The target was a CNH domain-containing protein from Spiruromorpha. Its site consisted mainly of strands rich in aliphatic and aromatic side chains, with loops, helical segments and some charged residues alongside.

Target sequence: MYIYIYVCAYVYICIYGKNKRGYDLLMCRSFEKKAVSELCCIARHDILLCLTDSQLAVHDLSEPFALKALIADVRPIYAFCATVSEADGLLYVAVSARKKIFLYKWLVDEFARIHFDMTNSFFPDNVHYMTWCGPIISVAVQNEYYYMAAFPLKEDAVSVKKLFDIGSKTECPVIVGLPDRKLIGYCRDNFLFFQEYYGAVNPLSEVKFSDAVLNIGLLFTH

Starting binder, 63 residues in three helices: SSIESILKPLQEIAEFLKSNNNASKEEIFHVLFKILQRFAKKNFSIEEMHELFKKVISMVDKL

Predicted structure:
Amino acid sequence: MYIYIYVCAYVYICIYGKNKRGYDLLMCRSFEKKAVSELCCIARHDILLCLTDSQLAVHDLSEPFALKALIADVRPIYAFCATVSEADGLLYVAVSARKKIFLYKWLVDEFARIHFDMTNSFFPDNVHYMTWCGPIISVAVQNEYYYMAAFPLKEDAVSVKKLFDIGSKTECPVIVGLPDRKLIGYCRDNFLFFQEYYGAVNPLSEVKFSDAVLNIGLLFTH
Amino acid sequence: SSIESILKPLQEIAEFLKSNNNASKEEIFHVLFKILQRFAKKNFSIEEMHELFKKVISMVDKL
Repeated sequence: MYIYIYVCAYVYICIYGKNKRGYDLLMCRSFEKKAVSELCCIARHDILLCLTDSQLAVHDLSEPFALKALIADVRPIYAFCATVSEADGLLYVAVSARKKIFLYKWLVDEFARIHFDMTNSFFPDNVHYMTWCGPIISVAVQNEYYYMAAFPLKEDAVSVKKLFDIGSKTECPVIVGLPDRKLIGYCRDNFLFFQEYYGAVNPLSEVKFSDAVLNIGLLFTH
Repeated sequence: SSIESILKPLQEIAEFLKSNNNASKEEIFHVLFKILQRFAKKNFSIEEMHELFKKVISMVDKL
């Protein structure tokens, strides 16, 4: 069973389950009085990641969604993304602050900060949108797309690369992953483009776009 | 309606993923869910999101 959870109107959490008959709404309830900026369910670890008041918290996934931990050494946090590593089964969380990314590993009841050296690799602004697909963290900043290889973890400085050399921008950046196919989708100017990703060595060294281009239309207009 | 205008591009994405990537219904739904999740907190009431989510589920099931 897959569990999908989202925030609606900044206060409601809706949980959907996929079973053999399709998708059913399992629960929808008010979670907190504070606006929730971003939410991520990690079913394998029975936790809920919640970004509120510029701070990232870990809650139990089951009622009453008790607070388990916080990232306390970095604030304000503008965005986060998470992945469960195929190599070790552990939960990794990346947060954006101070125009760069900080990396953490989840250990039972606490976060352990990982040395993730972004020396000389600051973004041009704070990152408000980021996605983790396989070994790759992709972000949108000032309506441009950037990426970096997060795995394997390296002692050397991590290099941030701009996805498009031609400087194209988008009004409403969207990043989605197809991890079973090792594809990352990016929305640019009402078109959705897919590219392949590799392992950690050279994940986006050659940008390849699908020939198929989609018009995403009204979804991304003001 | 605003729901119907949002569903059209979502259906185009779903059909593209099916035709060009041979994506499973589960993969397609995951992509559409991530797109909806990005915009849910900003643009829709709880009732609108329930309606939209049900229609997306139905759309994917018919692929």

Every structure and binding outcome described here was predicted by computation, not measured. Each step mutated the running best binder, and its mutations were carried forward only if predicted binding improved.

Step 1 combined Ala23Gln and Lys41Tyr in the loops with Phe39Tyr in helix 2. Predicted binding was weaker. Phe39 had rested against target Cys172, Val174, Leu219 and Phe220, while Lys41 hydrogen-bonded to the backbone of target Ser37. A hydroxyl may have suited that nonpolar patch poorly, but the mutant could not be placed reliably.

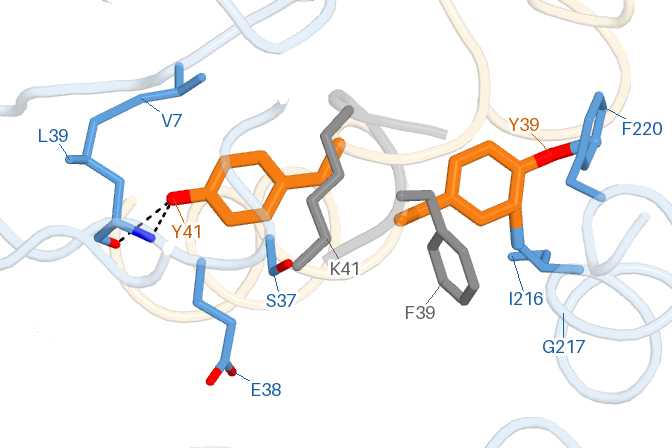
Lys41Tyr and Phe39Tyr near target Ser37, Glu38 and Phe220, with old side chains gray, new ones orange and target residues blue. The close-ups each come from a single predicted structure, whose polar contacts are dashed; only those that persist from model to model count as bonds in the text.

Step 2 introduced Glu12Ile and Phe16Trp in helix 1, plus Lys42Trp in a loop, and predicted affinity rose. In a shifted pose, Trp16 retained target Phe194 and exchanged Ala212 for Val207. Lys42 had only grazed target Tyr10, whereas Trp42 lay against Phe220; Ile12 found no consistent partner. Burying more aromatic surface plausibly helped. This became the running best.

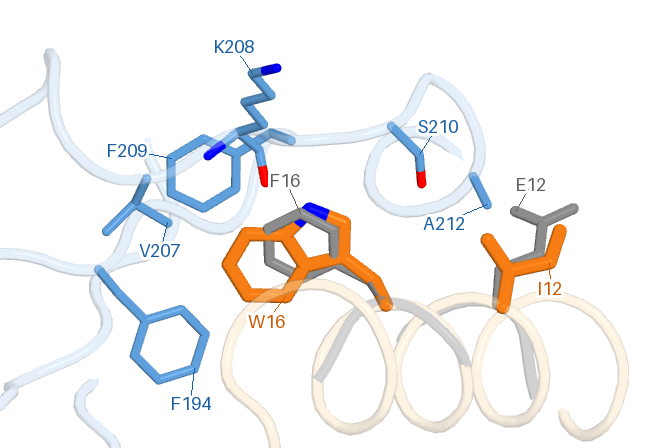
Phe16Trp and Glu12Ile near target Phe194 and Val207, with the old binder overlaid on the new pose.

With Trp16Ser, Leu17Ala and Phe53Ala in step 3, predicted affinity fell. Trp16 and Leu17 had both covered target Phe194; their small replacements left it and lay near Phe209. Ala53, in helix 3, still touched target Tyr16. Uncovering Phe194 was a likely cost, although contacts elsewhere also disappeared.

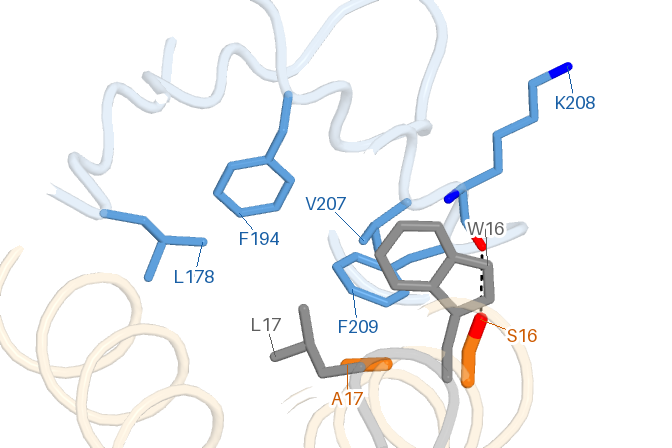
Trp16Ser and Leu17Ala near target Phe194 and Phe209.

Step 4, Leu10Thr, Ser24Asn and His50Asn, weakened predicted binding. Positions 10 and 24 stayed marginal. In helix 3, His50 had skimmed target Tyr16, and Asn50 hydrogen-bonded to Tyr6 instead. However, the binder moved, separating Ile13 from target Leu192 and Phe39 from target Cys172 and Val174, which may have outweighed the new bond.

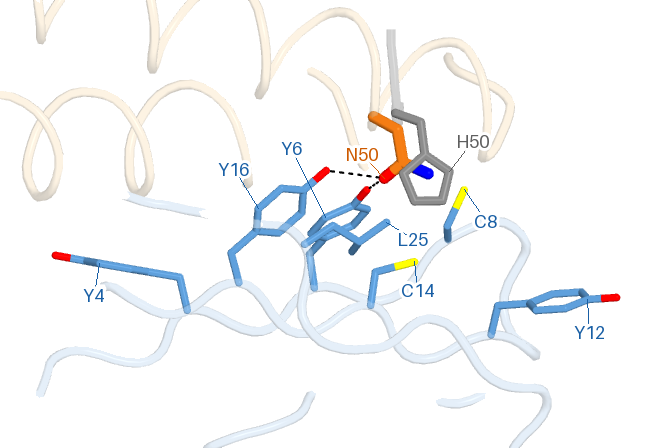
His50Asn near target Tyr6 and Tyr16.

Step 5 brought Ala23Leu, Phe39Met and Ile57Thr. Predicted affinity fell. Leu23 reached target Leu178 and Arg181, and Thr57 met target Gly22. Met39 kept target Phe220 and added Leu219, but gave up Cys172, Val174 and Ile216. Trp16 also slipped off target Phe194, so the cost may have been spread across the interface.

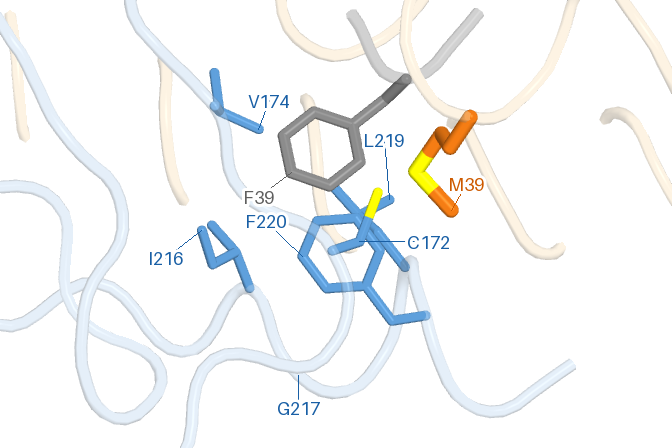
Phe39Met near target Val174, Leu219 and Phe220.

After Pro9Ala and Phe53Tyr in step 6, predicted binding was weaker. In helix 1, Ala9 met target Leu219, where proline had brushed Ala212 and Ile216. Tyr53 retained target Tyr16 and added Val7. These contacts did not explain the decline.

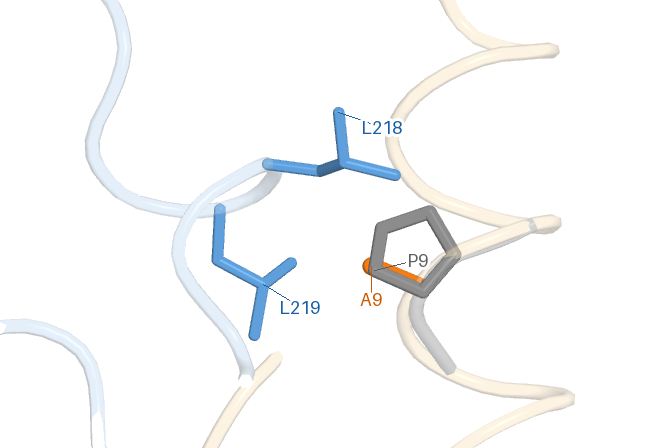
Pro9Ala near target Leu218 and Leu219, with the old binder overlaid on the new pose.

Step 7 joined Lys34Trp in helix 2 with Met49Val and Ile57Phe in helix 3, leaving predicted affinity about level. Trp34 extended from target Val176 to Val174 and Ile175. At previously unengaged positions, Val49 met target Ile5, and Phe57 met target Met1, Ile3, Tyr16 and Tyr23. Losing the bond from Lys41 to target Ser37 may have offset this extra packing. The running best stood.

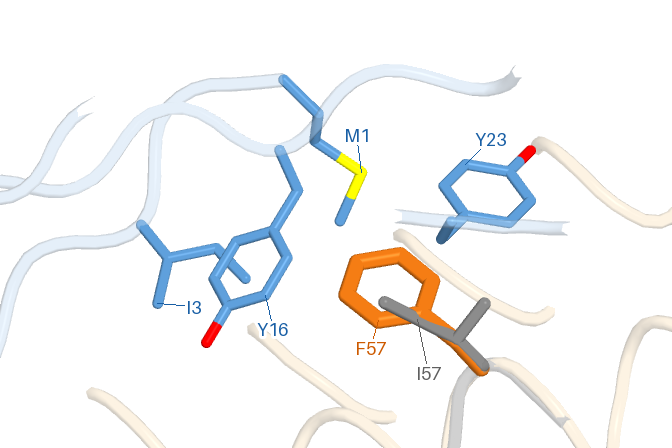
Ile57Phe near target Ile3, Tyr16 and Tyr23, with the old binder overlaid on the new pose.

Pro9Phe, Ile12Met and Gln37Phe made up step 8, and predicted affinity fell. Neither Phe9 nor Met12 held a contact, though Phe37 in helix 2 gained target Tyr6. As the binder shifted, Phe39 lost target Ile216 and Trp42 lost target Phe220, suggesting that the new packing did not repay the old.

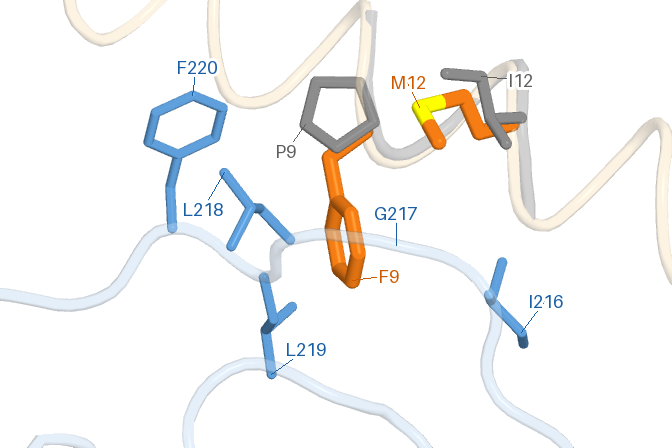
Pro9Phe and Ile12Met near target Ile216 and Leu219, with the old binder overlaid on the new pose.

Step 9 paired Phe39Leu with Ile46Leu. Predicted binding was essentially unchanged, so neither was kept. Leu39 touched target Leu219 and Phe220, losing the same partners as Met39 had. Leu46, in helix 3, newly engaged target Cys8, Tyr12 and Cys28. Either this compensated, or the ring at position 39 was dispensable.

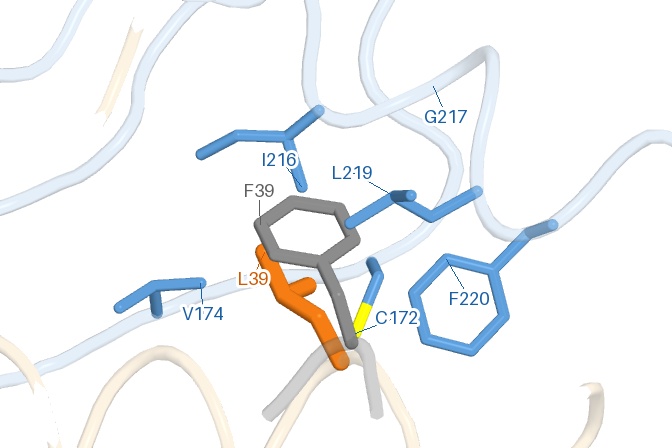
Phe39Leu near target Val174, Leu219 and Phe220.

In step 10, Ile13Thr, Asn22Ile and Glu27Asp gave weaker predicted binding. Thr13 lost target Leu192, and loop residue 22 traded a backbone hydrogen bond with target Arg181 for contact with Phe194. Glu27, in helix 2, had formed a salt bridge with that arginine. The shorter Asp27 lost it and remained near the negative target Asp180, probably a poor exchange despite a hydrogen bond to that residue's backbone.

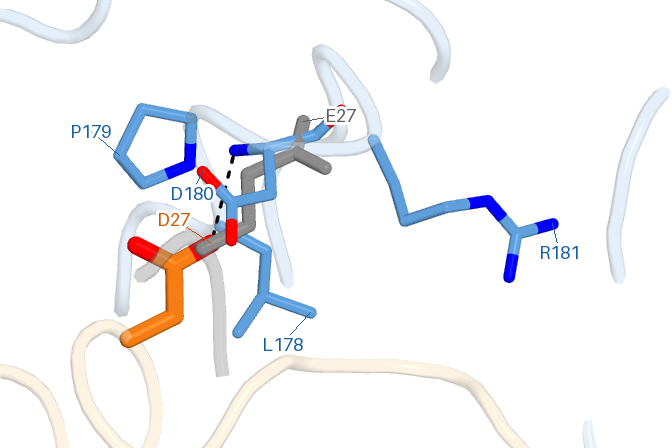
Glu27Asp near target Asp180 and Arg181.

Step 11 tested Ala23Lys, Lys41Arg and Lys54Arg. Predicted affinity fell sharply. Previously, Ala23 had grazed target Arg181, Lys41 had bonded to target Ser37, and Lys54 had lacked a stable partner. Repulsion between Lys23 and that arginine was conceivable, but without a dependable model of the complex the cause remained open.

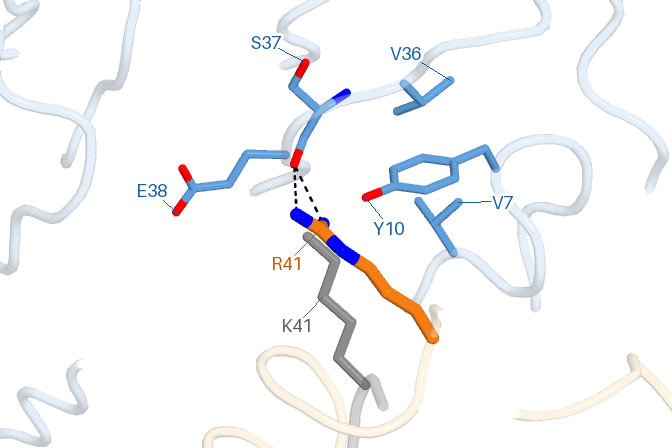
Lys41Arg near target Ser37 and Glu38.

With Ser5Phe and Ile46His in step 12, predicted binding was weaker. Both positions gained partners: Phe5, in helix 1, touched target His222, while His46 hydrogen-bonded to target Tyr6 and leaned on Tyr12. Lys41 lost its bond to target Ser37, a possible cost, although step 7 had absorbed the same loss.

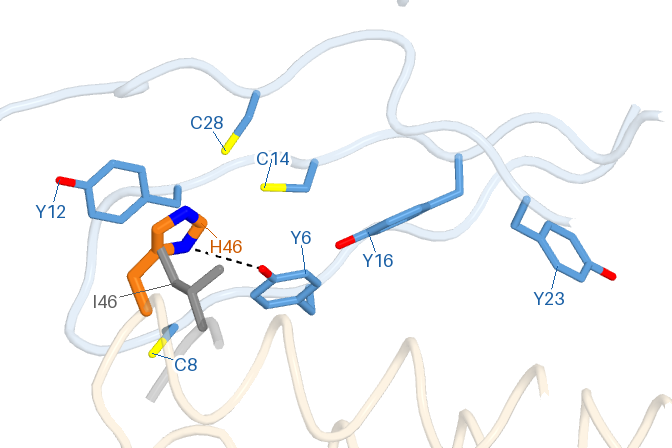
Ile46His near target Tyr6 and Tyr12.

Step 13 combined Pro9Met, Gln37Asn and Phe53Ala. Predicted affinity rose sharply. Gln37 had held no lasting contact, but Asn37 lay against target Tyr6 and hydrogen-bonded to the backbone of Tyr6 and Cys8. An amide both donates and accepts hydrogen bonds, which suits exposed strand backbone. Met9 had no firm partner, and Ala53 kept target Tyr16. In the shifted pose, Lys34 bonded to target Thr131 and Phe29 met target Lys18. The smaller residue 53 may have let the helices settle, though it had not rescued step 3. All three mutations entered the running best.

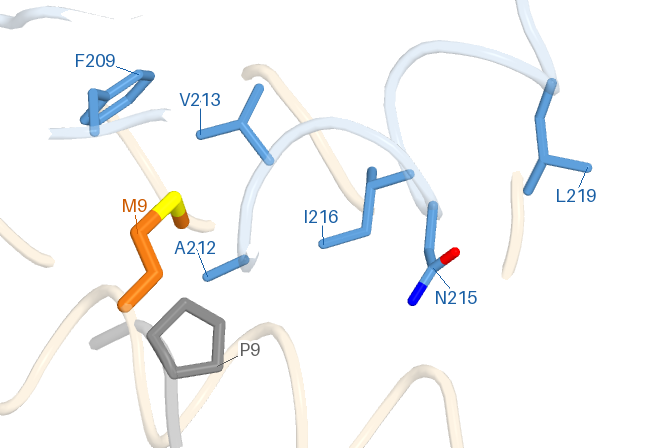
Pro9Met near target Ala212, Ile216 and Leu219.

Trp16Phe and Asn21Leu, both in helix 1, followed in step 14, and predicted binding was stronger. Phe16 still covered target Phe194. Asn21 had made a backbone hydrogen bond to target Arg181, whereas Leu21 nestled against target Leu183 and Phe194, probably enlarging the hydrophobic cluster. Both mutations were kept.

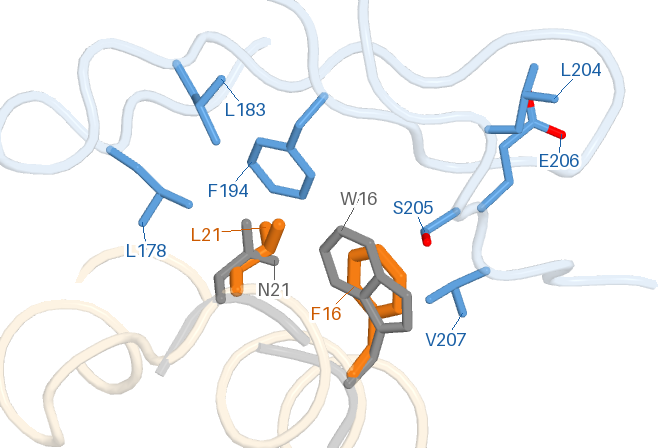
Trp16Phe and Asn21Leu near target Leu183 and Phe194.

Step 15 introduced Leu21Phe, Arg38Tyr and Ala53Phe. Predicted binding was much weaker. Phe21 added target Leu178 and Arg181 to leucine's partners, while Glu27 lost its packing against target Leu178 and Asp180. In helix 2, Tyr38 kept target Tyr129 but left Cys172 and Pro173, bonding to the backbone of Ile175 rather than Pro173. Phe53 touched target Val7 and Tyr16, as alanine had. Crowding or loss of the arginine could have been responsible; the mutations were not tested separately.

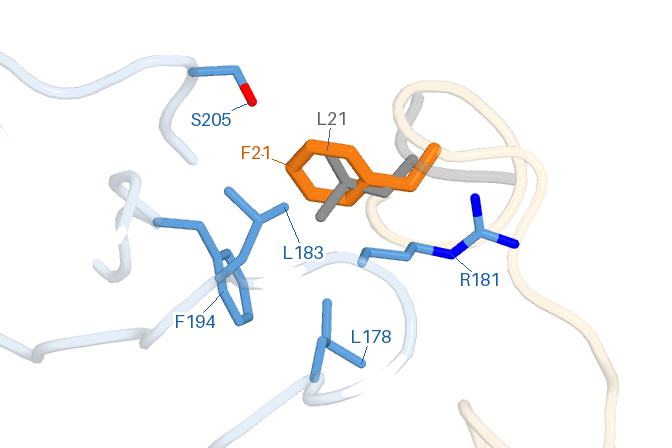
Leu21Phe near target Leu178, Arg181, Leu183 and Phe194.

The overall best came from step 14, with far stronger predicted binding than the start and a confidently modelled interface. It carried Pro9Met, Glu12Ile, Asn21Leu, Gln37Asn, Lys42Trp and Phe53Ala.

Final sequence: SSIESILKMLQIIAEFLKSNLNASKEEIFHVLFKILNRFAKWNFSIEEMHELAKKVISMVDKL

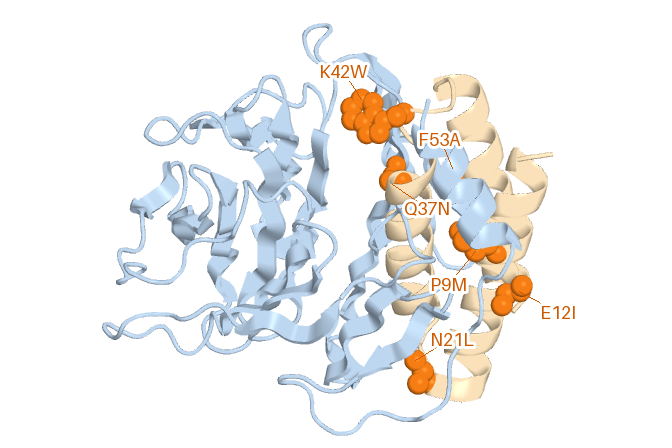
The final complex, with the target pale blue, the binder pale orange and side chains differing from the start as orange spheres.

Because mutations came in groups, preferences at single positions remained inferences. The predictions favored hydrophobic cover for target Phe194, supplied by an aromatic binder residue 16 and leucines 17 and 21, with Ile13 on target Leu192. They also favored a nonpolar residue 39 beside target Phe220, a small residue 53 against target Val7 and Tyr16, and Trp42, which finally lay on target Tyr10 and Ala35.

Among polar contacts, they favored binder Asn37, Arg38 and Lys41 bonding to target backbone, and Glu27 pairing with target Arg181. They disfavored designs that shrank the hydrophobic residues at 13, 16 and 17 to threonine, serine or alanine, shortened Glu27, or replaced Arg38 or Lys41. Adding bulk at the expense of established contacts generally brought no predicted gain.